User: What is the target, and where does the binder sit?

Expert: It is a GIY-YIG catalytic domain protein from Eubacteriales, possibly just one domain of it. The site is a strand flanked by helices and loops, with both hydrophobic and charged side chains. All structures and outcomes here are computed predictions, not measurements.

User: The target sequence is: MERIILNWYGPYSIDNIKNYDVAYLWGIYAIYRRWGNREKLLYIGKTEREFLERINEHYGSWLWGLRGQLAIRLATLQYSKWAYAIFCKIIGDFTITIFQICH

The starting minibinder, 81 residues long, is: MEPLTLKPLETRIDDKGNIKRVIYQAVKSDGSIYYLAELIRFDKNGKEVDSGVFIIDDEDVAKEVLKMRDVKEIEAYLLSQ

Here is the predicted structure of the unmutated complex.
Amino acid sequence: MERIILNWYGPYSIDNIKNYDVAYLWGIYAIYRRWGNREKLLYIGKTEREFLERINEHYGSWLWGLRGQLAIRLATLQYSKWAYAIFCKIIGDFTITIFQICH
Amino acid sequence: MEPLTLKPLETRIDDKGNIKRVIYQAVKSDGSIYYLAELIRFDKNGKEVDSGVFIIDDEDVAKEVLKMRDVKEIEAYLLSQ
């Protein structure tokens, strides 16, 4: 199995993420719930839209009660030579095994 | 960092055909088990517009999710955990 290494930006809060250029790119994102120094991975998403747009949808839908408890990390595919292949593989059977977020 | 073994347990599409759900059992290299709930949303033309995976590290939570039919119910339940 080929390993793909993603470059993660963050963590960002829901309040400050709009201030970073990477938030306007596309790719793979991870949403964590944070308590002090602990983080628990809640959700890994992928989007062809701007991260900010998609994450605001999550926030307005189901995350709004967790505003101060979110840590968001972004791994843009914008500049990857293999962006399309990576994105499509994640849609198929690529759920978790090649995310570096497995820690 | 070691490869995960994924076993699909259930696949459902909601009543409107807009959201596909796949529940997986994942086995870590140390033999411990956790679960994934993959949700895939489609637009009116059948194109995948968004997808993502919830991480479920409690077997009792996974058992409750497997009983649920409504994807919105699953999302609300997982957020409350």
């Amino acid at each position: 199995m080929e390993r793909i290494i993603l470059n993660w930006y963050g963590p960002y809060s829901i309040d400050n993420i709009k201030n970073y250029d990477v938030a306007y790119l596309w790719g793979i994102y991870a949403i964590y719930r944070r308590w002090g120094n602990r983080e628990k991975l809640l959700y890994i998403g992928k989007t062809e839209r701007e991260f900010l747009e998609r994450i605001n949808e999550h926030y307005g839908s189901w995350l709004w009660g967790l505003r101060g408890q979110l840590a968001i990390r972004l791994a843009t595919l914008q500049y990857s030579k293999w962006a399309y292949a990576i994105f499509c593989k994640i849609i198929g059977d690529f759920t978790i095994t090649i995310f570096q977020i497995c820690h | 960092m070691e490869p995960l073994t994924l076993k699909p347990l259930e696949t459902r599409i909601d009543d409107k055909g807009n959201i596909k759900r796949v529940i997986y059992q994942a086995v870590k290299s140390d033999g411990s088990i956790y679960y994934l709930a993959e949700l895939i949303r489609f637009d009116k033309n059948g194109k995948e517009v968004d997808s993502g995976v919830f991480i479920i590290d409690d077997e009792d939570v996974a058992k409750e999710v497997l009983k649920m039919r409504d994807v919105k119910e699953i999302e609300a339940y997982l957020l409350s955990q």

How do they meet?

Expert: The binder's fourth strand pairs with the target strand, its S51, V53 and I55 making backbone hydrogen bonds to target K46, I44 and L42. Binder F54 and L79 lie against target W62, while binder K47, D50 and D57 form salt bridges. This design is the first baseline, the running best against which a variant is judged.

User: What does the binder substitution F54Y do?

Expert: The modelled interaction gets stronger, and Y54 enters the baseline. Phenylalanine touches target Y43 and W62; tyrosine keeps only Y43, while binder L79 gains target L63. The benefit may be indirect, since the added hydroxyl shows no hydrogen bond to the target.

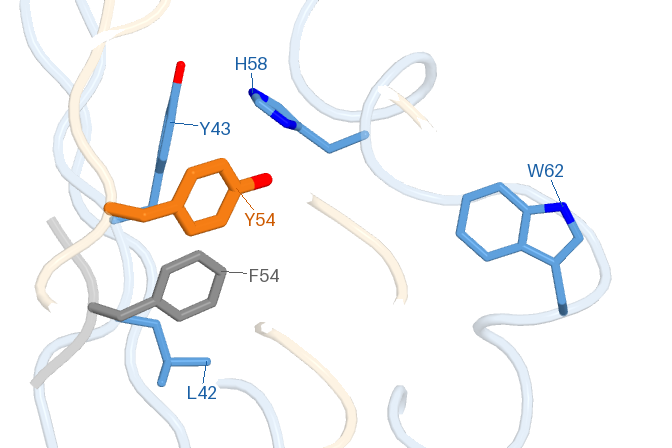
F54Y, with the old side chain gray, the new one orange, and target L42, Y43, H58 and W62 blue. Only one of the repeated predictions is pictured each time, with dashes for its possible hydrogen bonds; the text follows the consensus of the predictions, so the two can differ.

User: And V53Y, next door?

Expert: It comes out behind in the prediction. The backbone bond survives, but the side chain moves from target I91 to I44, the binder shifts, and its K47 loses the salt bridge to target E48. The ring is probably too bulky here.

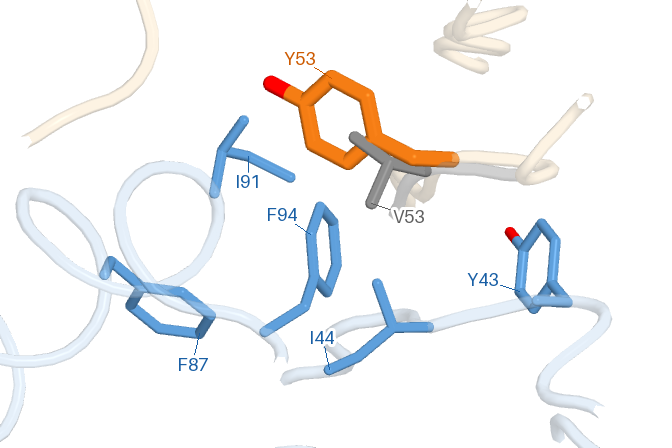
V53Y beside target I44, F87, I91 and F94.

User: What about G52A together with D57N?

Expert: This variant is far less likely to bind, by the model, which cannot place it reliably. Binder G52, in the pairing strand, only grazes target Y43, I44, G45 and F87, so a methyl may not fit. Asparagine also removes the loop charge that pairs with target K40. Either substitution could be responsible.

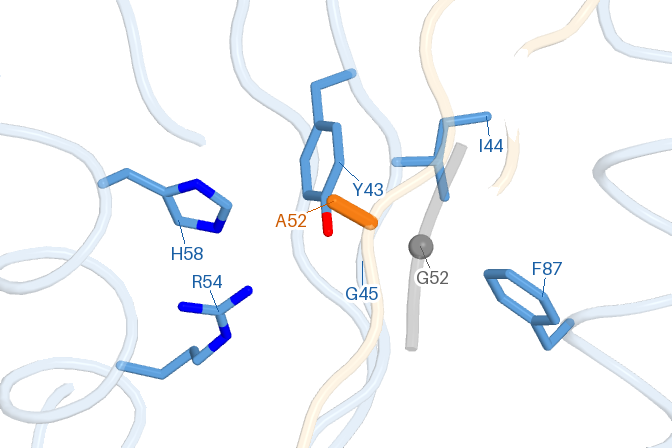
G52A laid onto the earlier design's pose, near target Y43, I44, G45 and F87.

User: How does D50S fare?

Expert: The prediction is about level, so D50 stays. This fourth-strand aspartate hydrogen-bonds to target T47 and bridges to R49 and R54; serine merely rests against R54. Relief from repulsion by target E57 may offset those losses.

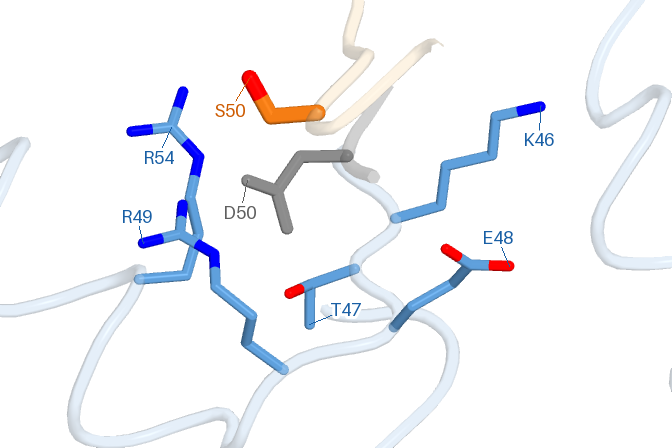
D50S near target T47, R49 and R54.

User: What happens with G52T?

Expert: The modelled interaction gets much weaker. Glycine's light contact with the target strand gives way to no dependable arrangement at all. This substitution stands alone, suggesting that the paired strands leave no room here for a branched side chain.

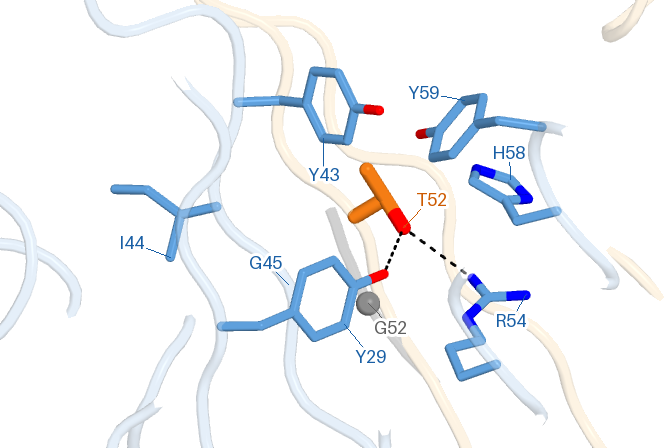
G52T among target Y43, I44, G45 and H58.

User: And G52E?

Expert: It falls far behind in the prediction, again without a trustworthy placement. Glutamate would presumably force both bulk and charge into the space beside target Y43 and F87. The baseline keeps glycine.

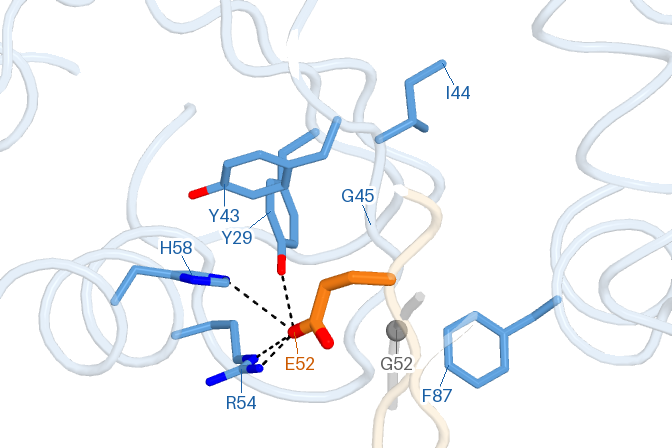
G52E among target Y43, I44, G45 and F87.

User: What about V53L with D57G?

Expert: The pair is far less likely to bind, by the model. Leucine keeps valine's contacts with target I44 and I91, but glycine gives up the salt bridge to K40. The binder moves, and its D50 loses the hydrogen bond to target T47. The missing bridge is a plausible cause, though leucine's extra size cannot be excluded.

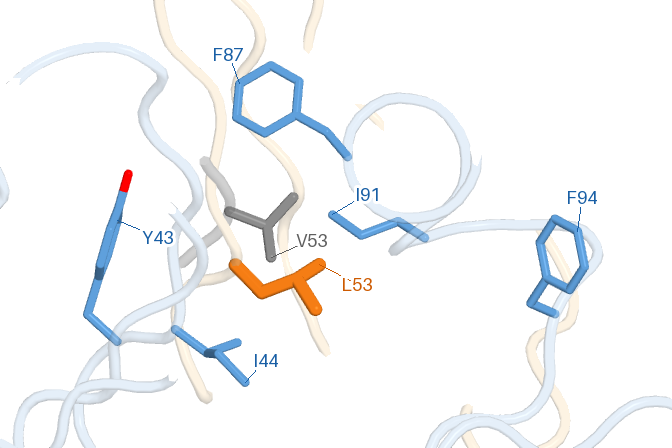
V53L beside target I44, F87, I91 and F94.

User: How do L6F and I55L do together?

Expert: The modelled interaction weakens. On the binder's first strand, L6 sits against target I91, whereas phenylalanine only brushes I91 and T95. At binder position 55, leucine retains target F94 but loses L41 and the backbone bond to L42. Isoleucine's branching may suit the strand better, but neither substitution is isolated.

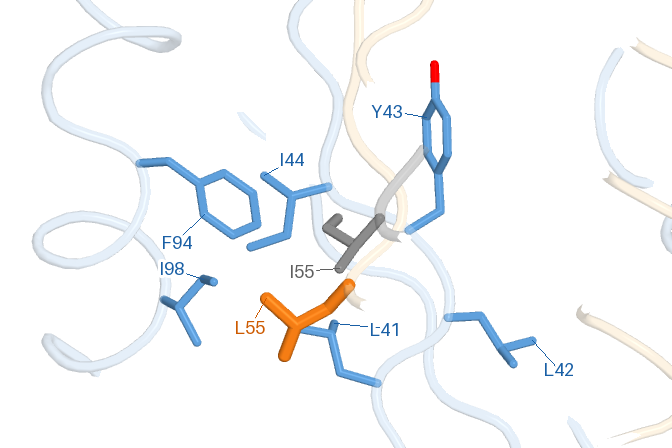
I55L near target L41, L42 and F94.

User: What does Y54V do?

Expert: It lands far behind in the prediction. Valine still touches target Y43, but the binder repositions and its L79 leaves target L63. A short side chain probably cannot fill the space the ring occupies.

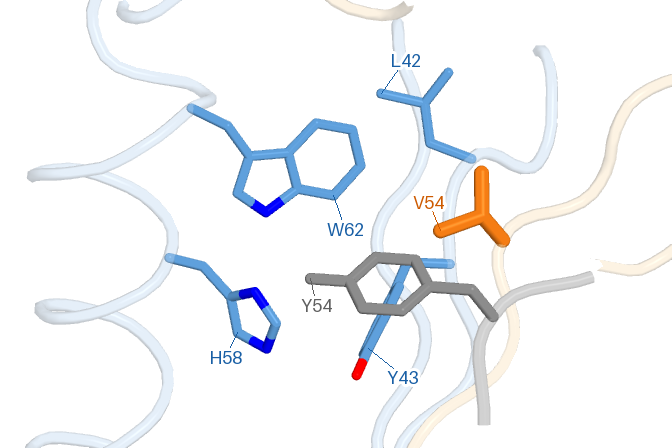
Y54V beside target Y43, H58 and W62.

User: And E75P, in the loop by the binder's second helix?

Expert: This variant is more likely to bind, by the model, and becomes the baseline. Glutamate's hydrogen bond to target H58 disappears, and proline makes no lasting contact. However, the binder resettles, bringing its Y54 and E73 against target W62 and its A76 against L66. Proline may help by stiffening the backbone leading into the helix.

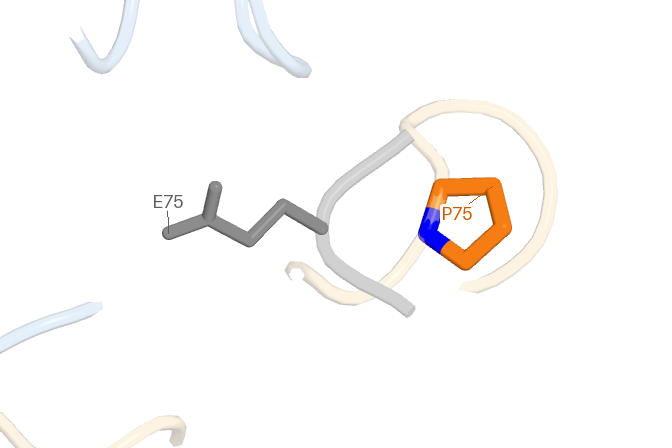
E75P, with the old binder laid onto the new pose and no target residue close enough to draw.

User: What about K47R with D50P?

Expert: The modelled interaction becomes much weaker. In the binder loop, arginine loses lysine's salt bridge to target E48. Proline trades aspartate's contacts with target T47, R49 and R54 for a backbone hydrogen bond to K46, and the binder shifts. Lost charge pairing or a strand distorted by proline could each contribute.

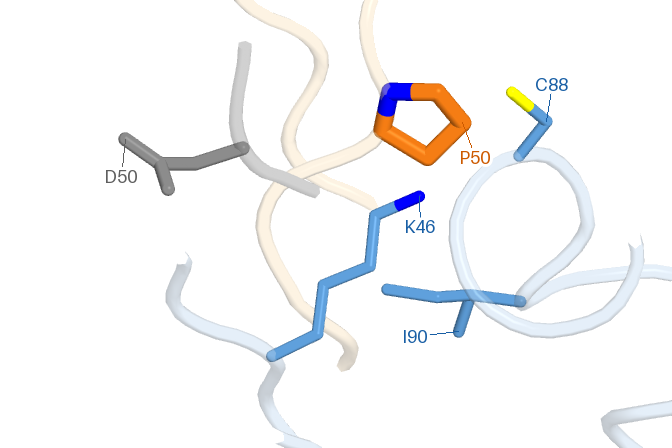
D50P, with the old binder laid onto the new pose, near target K46, C88 and I90.

User: How does L4I compare?

Expert: Predicted binding is essentially unchanged, and L4 stays. In this binder loop, leucine has no consistent partner, while isoleucine reaches target F99. That contact apparently adds little.

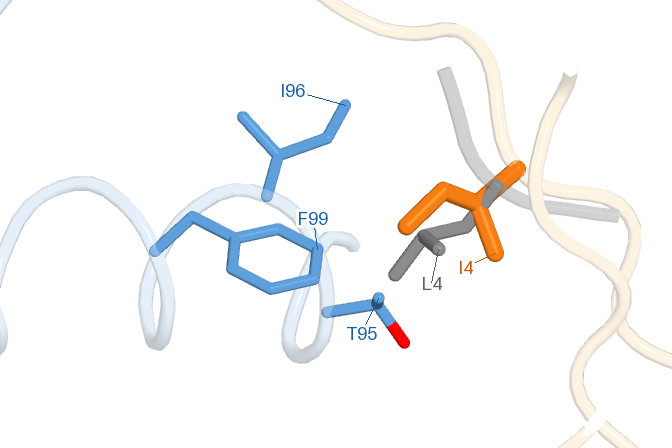
L4I near target T95, I96 and F99.

User: And D50T?

Expert: It roughly ties with the baseline in the prediction and is not kept. Like serine, threonine stays against target R54 without the salt bridges or the bond to T47. A small polar residue seems sufficient here.

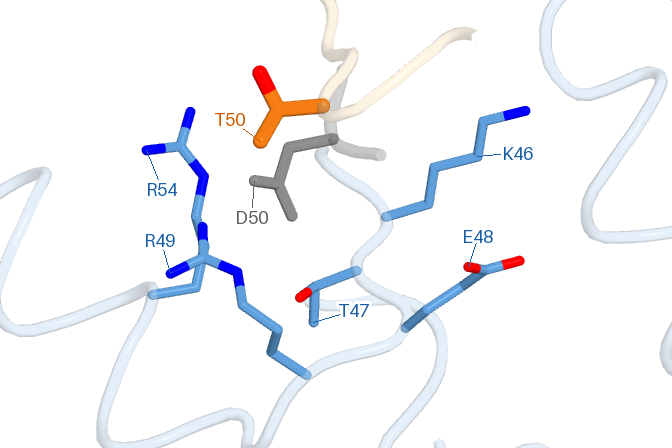
D50T near target T47, R49 and R54.

User: What happens with Y54M?

Expert: The design is less likely to bind, by the model. Methionine touches target Y43 and W62 just as tyrosine does, but binder D50 loses its bridge to R54 and binder S80 its hydrogen bond to R33. A flexible chain may brace the interface less well than a flat ring.

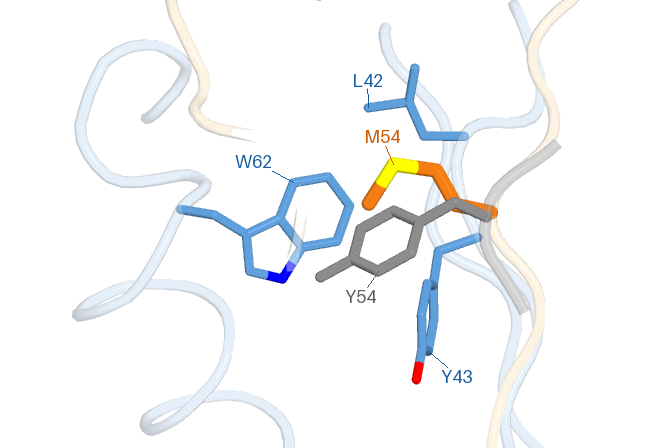
Y54M beside target L42, Y43 and W62.

User: What about I55E?

Expert: It comes out far behind in the prediction. Isoleucine lies against target L41 and shares a backbone bond with L42; glutamate loses both and only skims F99 and H103 as the binder moves. A charge probably suits this hydrophobic patch poorly.

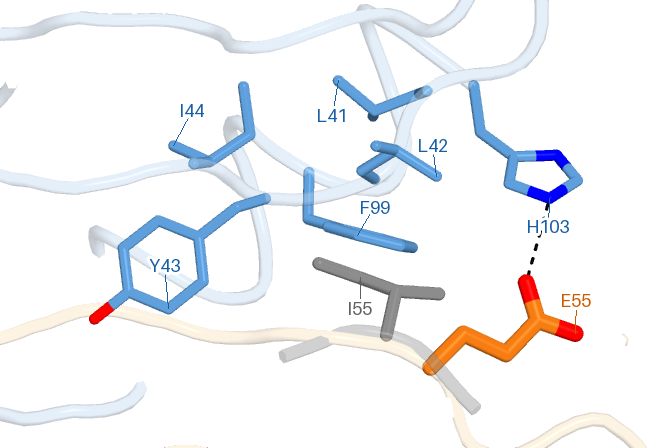
I55E near target L41, L42, F99 and H103.

User: And S51A with Y54F?

Expert: The modelled interaction gets stronger, and both enter the baseline. Alanine keeps serine's backbone bond to target K46 and also nestles against that residue, while phenylalanine retains tyrosine's contacts with Y43 and W62. The new alanine contact is a plausible explanation, but the two effects cannot be separated.

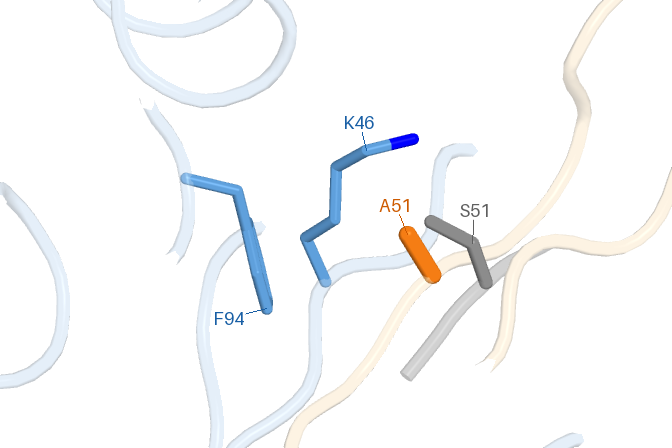
S51A beside target K46 and F94.

User: Which design is best overall?

Expert: That last variant, which is far ahead of the start in the prediction and has a confidently modelled interface. It carries S51A and E75P, with position 54 back to phenylalanine.

Its sequence is: MEPLTLKPLETRIDDKGNIKRVIYQAVKSDGSIYYLAELIRFDKNGKEVDAGVFIIDDEDVAKEVLKMRDVKEIPAYLLSQ

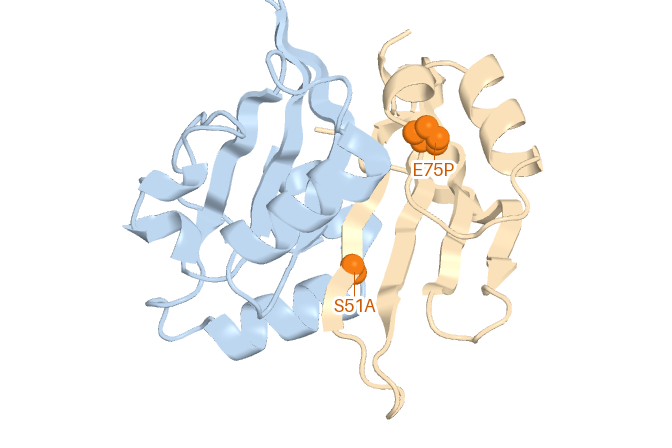
The final complex, with the target pale blue, the binder pale orange, and side chains that differ from the start as orange spheres.

User: So what does this target want from a binder?

Expert: The predictions favor a strand that pairs with target K46, I44 and L42 through binder positions 51, 53 and 55. Along it, they favor a small residue at 51, glycine at 52, valine at 53, an aromatic ring at 54 against target Y43 and W62, and isoleucine at 55. Proline is favored at binder position 75, with nearby E73, A76 and L79 gathered around target W62.

The best design also keeps salt bridges from binder K47 and D57 to target E48 and K40, though neither is tested alone. Binder position 50 accepts aspartate, serine or threonine. By the model, the things to avoid are side chains at 52, extra bulk at 53, loss of the ring at 54, negative charge at 55 and, less certainly, proline at 50.